The target was a winged helix-turn-helix transcriptional regulator from Actinomycetota.

Target sequence: MAVGRPAIVELEPIALADSELLARLFRALGDATRLRILDLLVEDGELHQAEIVRRLGAVQARVSEHLACLVWCGFVQSRIEGRRTLYRVTGRDIRRLLAQAKRLLDDNEAQIVSCRRIDPAPTEQHAVR

Starting minibinder sequence: NDEWDHPSDEDLQDIIDNLRDNAEWMRENGIDATAAERLIERIKSYEFASAEERAAFAQAYYQVDAYLDLTRHGGGDPEFGIRQLEALVELLQ

Predicted starting complex, target first:
């Protein structure tokens, strides 16, 4: 059953070239807290929001912001059960992407943690043309 | 599992209850709750043609609710949330 994610009204899309669009997808995933949330959901299957907050040791409002982003972008689904909201990863594609990224990390950790170009100095972020 | 793909009447009631909570919060905070109240009545009166249609609506509502939750915690824009609720009302027409 293809439960398509309906286009929610008044999407105001950013016009992006193909590589910029893909980079934006990776920026949505490229937050340590959002990756931590995804890991919890992959491991446990589904979790209530309060449990995610507790497991992260984070502020409720920040978790809500990250979950809203993940749900809006389609990486996470939510469902209401009684007075609680449950979350899970949307499907196998996200699980596979995360698993493959971890394998790349296992193979390349030393190189990734030592690469200065990943974290450019703040004054350089507008110099790239 | 089956609850995510085949929402029951109980799941729709949970959505209605959550909408009532959202509407109450909006009224208490000076935010227009009309769209939330209209959506409650539309869900009660709407006859879903299939389990697939019901599931698609539930997933759309859950996406909107995640944004409303952000708003309840001081983030986001209430006007955007209202527009999303209005879109859900029209989805059930």
């Amino acid at each position: 059953m293809a439960v398509g994610r309906p286009a929610i009204v008044e999407l105001e899309p950013i016009a992006l070239a193909d590589s910029e669009l893909l980079a934006r997808l990776f920026r949505a995933l490229g937050d340590a807290t959002r990756l931590r949330i995804l890991d919890l959901l992959v491991e446990d299957g589904e979790l209530h929001q309060a449990e995610i907050v507790r497991r992260l040791g984070a502020v409720q409002a920040r978790v809500s912001e990250h979950l809203a982003c993940l749900v809006w972008c389609g990486f996470v689904q939510s469902r209401i059960e009684g007075r609680r909201t449950l979350y899970r990863v949307t499907g196998r594609d996200i699980r596979r992407l995360l698993a493959q990224a971890k394998r790349l990390l296992d193979d390349n950790e030393a190189q990734i943690v030592s690469c200065r170009r990943i974290d450019p100095a703040p004054t350089e972020q507008h110099a790239v043309r | 599992n089956d609850e995510w793909d085949h929402p029951s009447d109980e799941d729709l009631q949970d959505i209605i209850d959550n909408l009532r909570d959202n509407a109450e919060w909006m009224r208490e905070n000076g935010i227009d709750a009309t769209a939330a109240e209209r959506l409650i009545e539309r869900i009660k009166s709407y006859e879903f043609a299939s389990a697939e249609e019901r599931a698609a609506f539930a997933q759309a509502y859950y996406q909107v609710d995640a944004y409303l939750d952000l708003t309840r915690h001081g983030g986001g824009d209430p006007e955007f949330g209202i527009r999303q609720l209005e879109a859900l009302v029209e989805l059930l027409q």

All structures and binding changes were predicted by computation, and none was measured.

Round 1 tested D14N/F80M. Binder D14, in helix 1, hydrogen-bonded to the backbone of target G82, and binder F80, in helix 4, rested against target W72. The variant and the starting design were predicted to bind about equally, so the start remained the incumbent. N14 touched target G82 without the hydrogen bond, and M80 met target L11. Either the original contacts were replaceable or the changes offset each other.

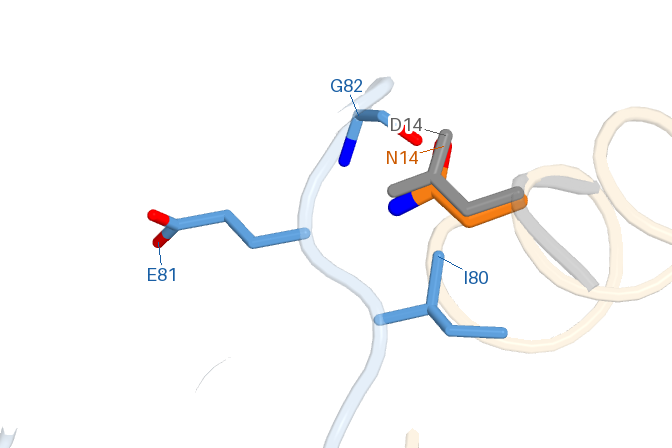
D14N near target I80, E81 and G82, with the old side chain gray, the new one orange and target residues blue. The close-ups each come from a single predicted structure, whose polar contacts are dashed; the text counts only contacts that most of the models share.

Round 2 placed D65V/A66I in helix 3, where D65 grazed target I80 and T85 and A66 sat against target V71. Modeling suggested that the pair loosened binding relative to the incumbent. No reliable bound arrangement emerged. A branched side chain may have been too bulky for the alanine's space.

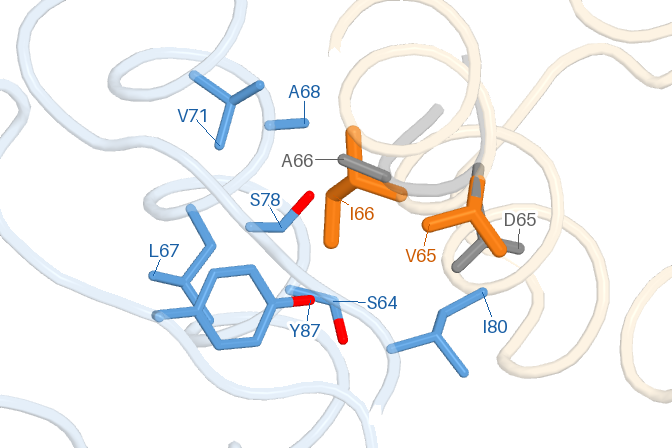
A66I and D65V near target S64, A68, V71 and I80.

Round 3 made D11R/Y62I. In helix 1, D11 formed a salt bridge with target R79. In helix 3, Y62 lay along target S78, R79 and I80, with a backbone hydrogen bond to S78. The predicted consequence was impaired binding. The complex was uncertain, but repulsion between arginines and loss of the aromatic ring were both plausible costs.

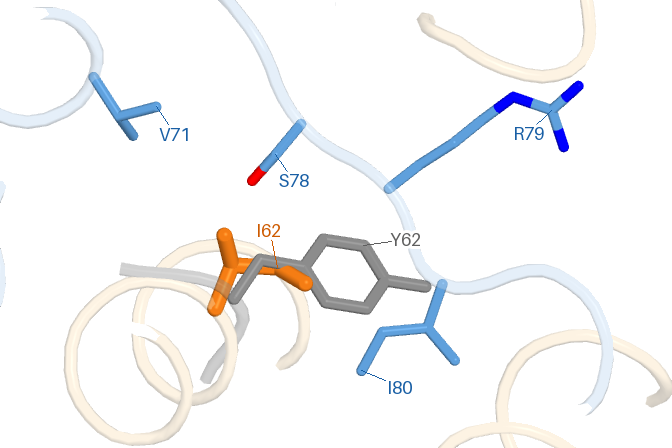
Y62I beside target V71, S78, R79 and I80.

Round 4 changed helix 1 with D11P/N18M. D11 paired with target R79, and N18 touched target I80. In the model, these mutations made the binder less sticky than the incumbent. It could not be placed with confidence. Proline removed a complementary charge and may also have disturbed the helix.

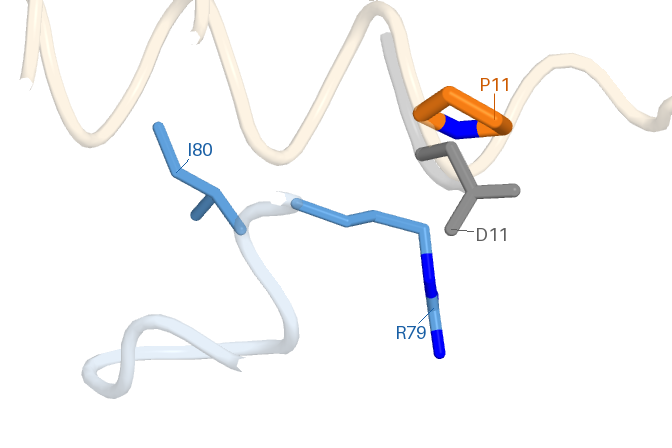
D11P, laid onto the incumbent's pose, near target R79 and I80.

Round 5 tried W4E/D14S. Binder W4, in a loop, hydrogen-bonded to target E46 and nestled against target strand residues Q77, S78, R79, L86, Y87 and R88. D14 bonded to the target G82 backbone. The variant was predicted to engage the target less strongly than the incumbent did. Its position was unresolved, but glutamate probably could not replace the broad surface of the indole ring.

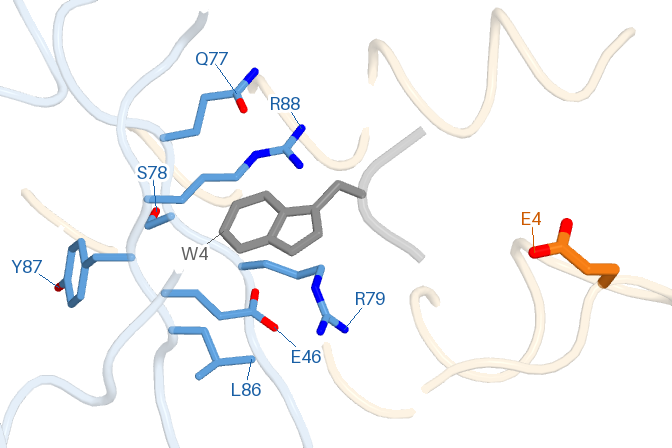
W4E, overlaid on the incumbent's pose, among target E46, Q77, R79, L86 and R88.

Round 6 introduced A66W/F80V, at residues that contacted target V71 and W72, respectively. Against the incumbent, the variant was computed to bind more weakly. It gave no dependable complex. Crowding at binder position 66 was again a possibility, although valine may also have fallen short of target W72.

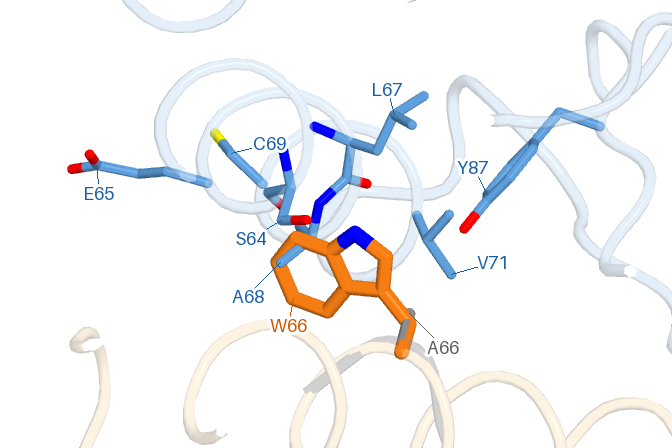
A66W, superposed on the incumbent's pose, near target L67, A68, V71 and Y87.

Round 7 tested E3P/Q63R. Loop residue E3 only brushed target R79, while Q63, in helix 3, touched target V71 and W72 and hydrogen-bonded to the W72 backbone. The modeled complex suggested much tighter binding, and the variant became the incumbent.

P3 now rested on target R79, and R63 retained both the contact and the backbone bond with target W72. The binder shifted, bringing its L91 against target M1, while D11 lost its salt bridge and H73 left target Q60. Proline may have stiffened the loop next to W4, and arginine's long, hydrogen-donating side chain may have suited the backbone carbonyl at the target helix's end. Their contributions could not be separated.

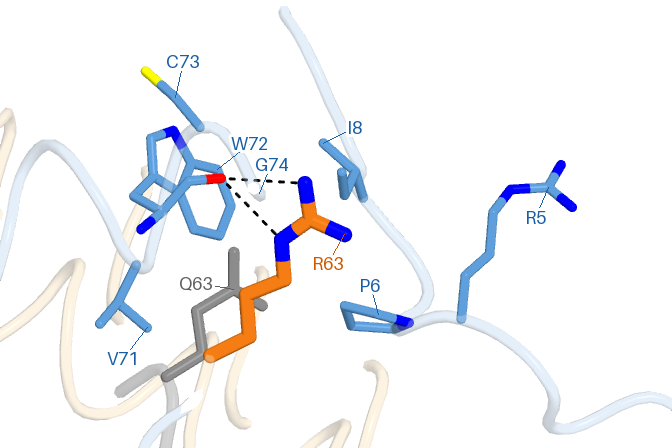
Q63R near target R5, V71, W72 and G74.

Round 8 added A60I/R83E to the new incumbent. Binder A60, in helix 3, contacted target P6, and binder R83, in helix 4, skimmed target L11. What followed was a large predicted impairment. Neither new residue held a stable target contact, and L91 left target M1, although the D11 salt bridge returned. Isoleucine may have fitted poorly where alanine allowed a close approach.

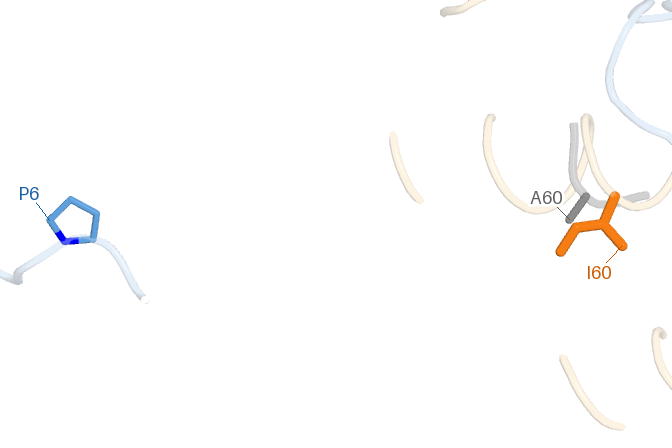
A60I beside target P6.

Round 9 made R63E/R83W, replacing the arginine bonded to the target W72 backbone and the one near target L11. The model rendered this binder far less sticky than the incumbent. E63 formed a salt bridge with target R5 and touched target V71, and W83 met target L11. These gains apparently did not repay the losses, which included the bond to target W72 and the contact with target M1. A charged glutamate cannot donate a hydrogen bond to a backbone carbonyl.

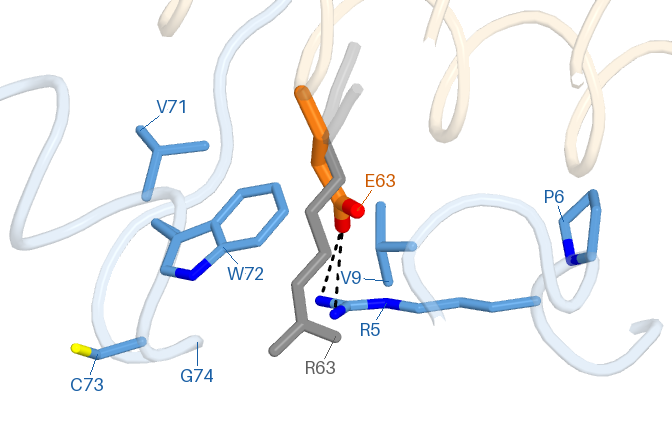
R63E near target R5, V71 and W72.

Round 10 put A56W/R63F into helix 3. A56 lightly touched target V3, and R63 held the target W72 backbone. The variant was predicted to engage the target far less strongly than the incumbent did. W56 reached target P6, F63 spread over target R5, I8, V71 and W72, and H73 met target S64, while L91 left target M1. The added nonpolar contact seemed a poor substitute for the hydrogen bond, though W56 may have carried its own cost.

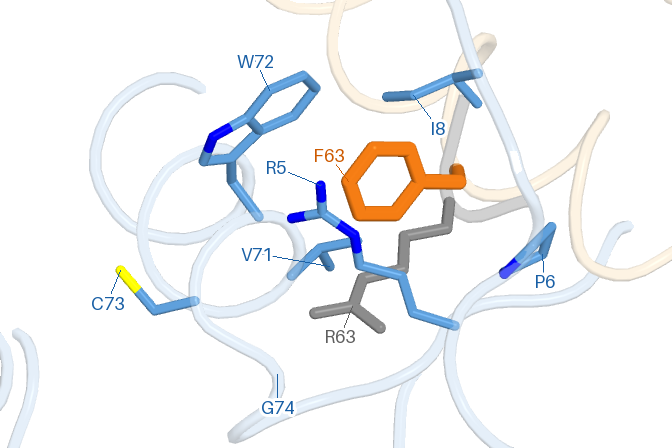
R63F among target R5, I8, V71 and W72.

Round 11 tried Y62R/Q84L. Y62 covered target S78, R79 and I80. Q84, in helix 4, touched target I8 and W72 and hydrogen-bonded to the target V9 backbone. Compared with the incumbent, the variant had weaker predicted binding. R62 bonded to target S78 and touched I80 but no longer R79, while L84 contacted target L11 and W72. Binder R83 gained a salt bridge with target E12, and the target M1 contact disappeared. Losing the ring or the glutamine's backbone bond may have outweighed the new polar contacts.

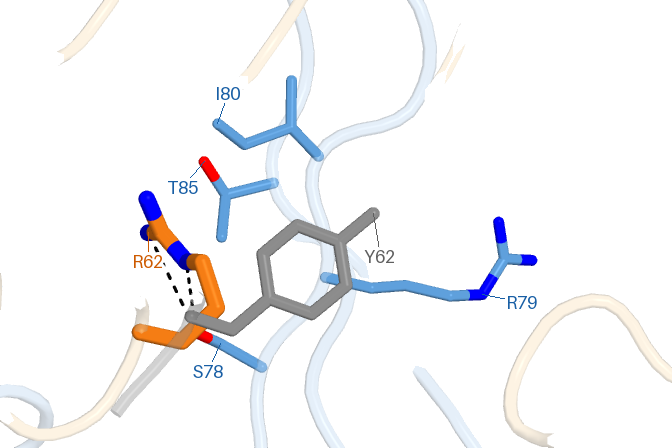
Y62R beside target S78, R79 and I80.

Round 12 introduced D21L/A66L. D21, in helix 1, had no persistent target contact in this incumbent, while A66 sat against target A68 and V71. Modeling suggested that binding loosened greatly. No trustworthy placement was found. As with isoleucine and tryptophan, the result was consistent with little spare room at binder position 66.

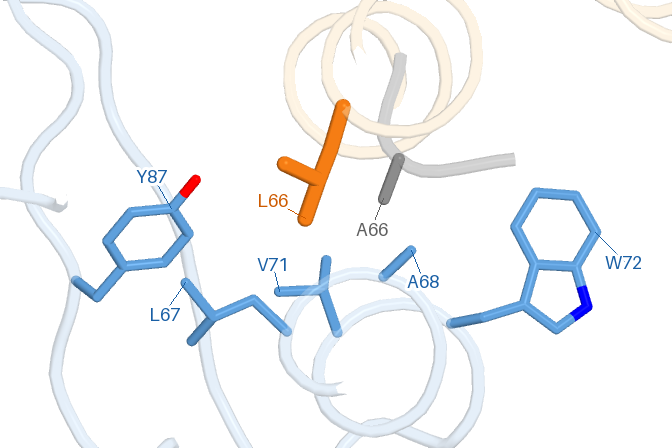
A66L near target A68, V71 and W72.

Round 13 tested Y61E/R63Y in helix 3. Y61 grazed target I80, and R63 bonded to the target W72 backbone. The computed effect on binding was severe impairment. The complex was too uncertain to explain this, although tyrosine's rigid ring may have been unable to reproduce arginine's bonding geometry.

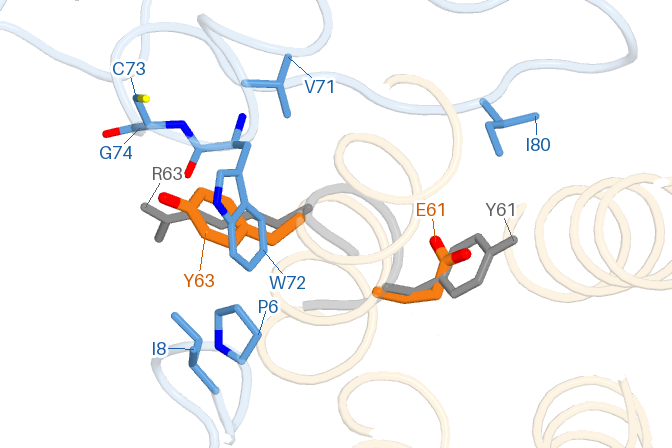
R63Y and Y61E, laid onto the incumbent's pose, with target V71, W72 and I80.

Round 14 made T71V/E90A, in helices 3 and 4, respectively. Neither original residue was in steady contact with the target. In the model, the pair made the binder stickier, and both mutations were carried forward. V71 and A90 also lacked steady contacts, and L91 left target M1, so the interface did not explain the gain. An effect on the binder's own helices was possible.

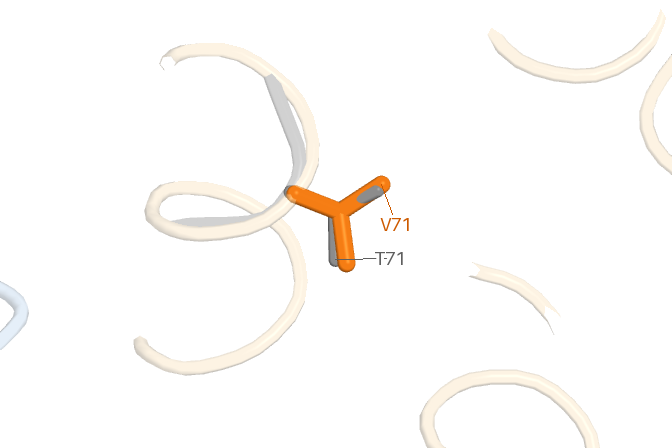
T71V, with no target residue close enough to be drawn.

Round 15 tried W4D/D21M. W4 still lay across the target strands and bonded to target E46, and in this incumbent D21 formed a salt bridge with target R83. The variant was expected to engage the target far less strongly than the incumbent did. No credible complex resulted. Aspartate offered little packing surface and may have repelled target E46, while methionine could not form the salt bridge.

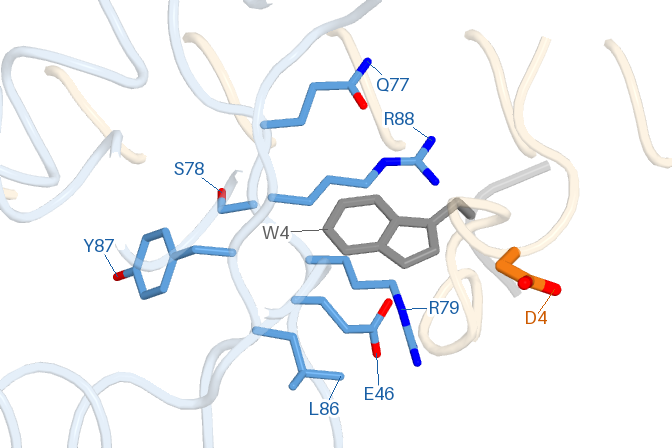
W4D, overlaid on the incumbent's pose, among target E46, Q77, R79, L86 and R88.

Round 16 introduced P3E/L70A. P3 rested on target R79, and L70, in helix 3, fitted against target A68, C69 and W72. Set against the incumbent, the variant was predicted to bind much more weakly. E3 scarcely reached target R79, and A70 touched only target E65. R63 lost its backbone bond, and H73 left target E65. New contacts from binder Y61, Y62 and D69 to target I80, S78 and Q49, respectively, apparently did not compensate. The proline, the leucine or both may have held the binder in its more favorable position.

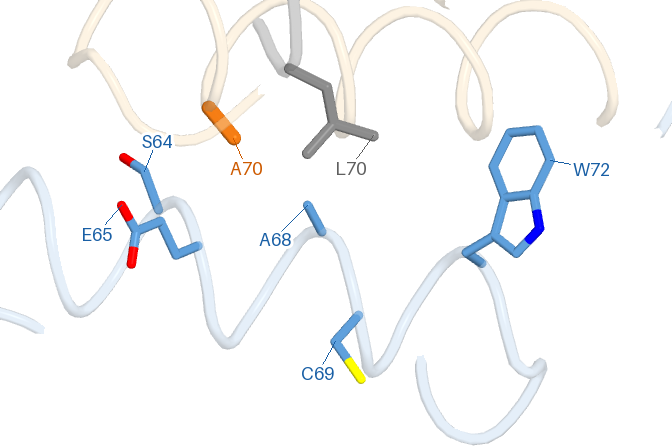
L70A near target E65, A68, C69 and W72.

Round 17 tested W4K/Y62F. Both original rings lay on the target strands, with W4 also bonded to target E46 and Y62 spanning target S78 to I80. The calculation suggested much looser binding than the incumbent's. The bound geometry remained uncertain. Since phenylalanine preserved a ring at position 62, losing tryptophan seemed the likelier cause, though the tyrosine hydroxyl could also have mattered.

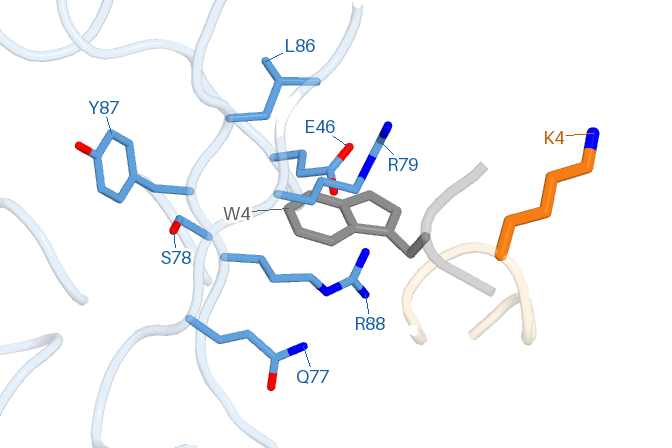
W4K among target E46, Q77, R79, L86 and R88.

Round 18 placed D65N/H73F in helix 3, where D65 brushed target I80 and H73 contacted target E65. The predicted result was enhanced binding, and the variant became the incumbent. N65 remained marginal to the interface, F73 lay against target S64 and E65, and A66 gained contact with target W72. The larger, less polar ring may have covered the target helix better, although removing the charge at binder position 65 could also have helped.

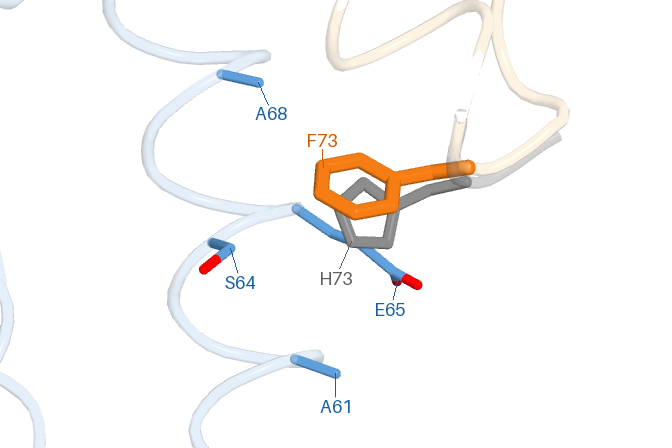
H73F beside target A61, S64, E65 and A68.

The best design overall was the round 18 variant, which carried E3P/Q63R/D65N/T71V/H73F/E90A. Its predicted binding was far better than the start's, and its interface was modeled with confidence.

Final sequence: NDPWDHPSDEDLQDIIDNLRDNAEWMRENGIDATAAERLIERIKSYEFASAEERAAFAQAYYRVNAYLDLVRFGGGDPEFGIRQLEALVALLQ

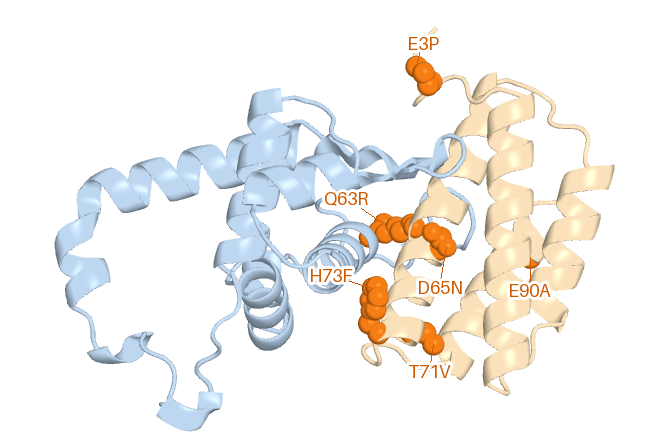
The final complex, with the target pale blue, the binder pale orange and side chains that differ from the start as orange spheres.

The predictions favored a binder that covered two target surfaces, though paired mutations left each residue's role an inference. On the target strands, they favored broad aromatic side chains: binder W4, which also bonded to target E46, and Y62, along target S78 to I80. Around these, binder P3 met target R79, N18 met target I80, and D14 made an apparently replaceable bond to target G82.

On the target helix from S64 to W72, they favored a long hydrogen-bond donor at binder R63, a small side chain at A66, a larger aliphatic one at L70 and a nonpolar ring at F73. Binder Y67, F80 and Q84 completed the packing around target W72. The predictions argued against charged replacements for W4, nonaromatic ones for Y62, added bulk at A60 or A66, shortening L70, and trading the backbone bond of R63 for a salt bridge or extra nonpolar contact.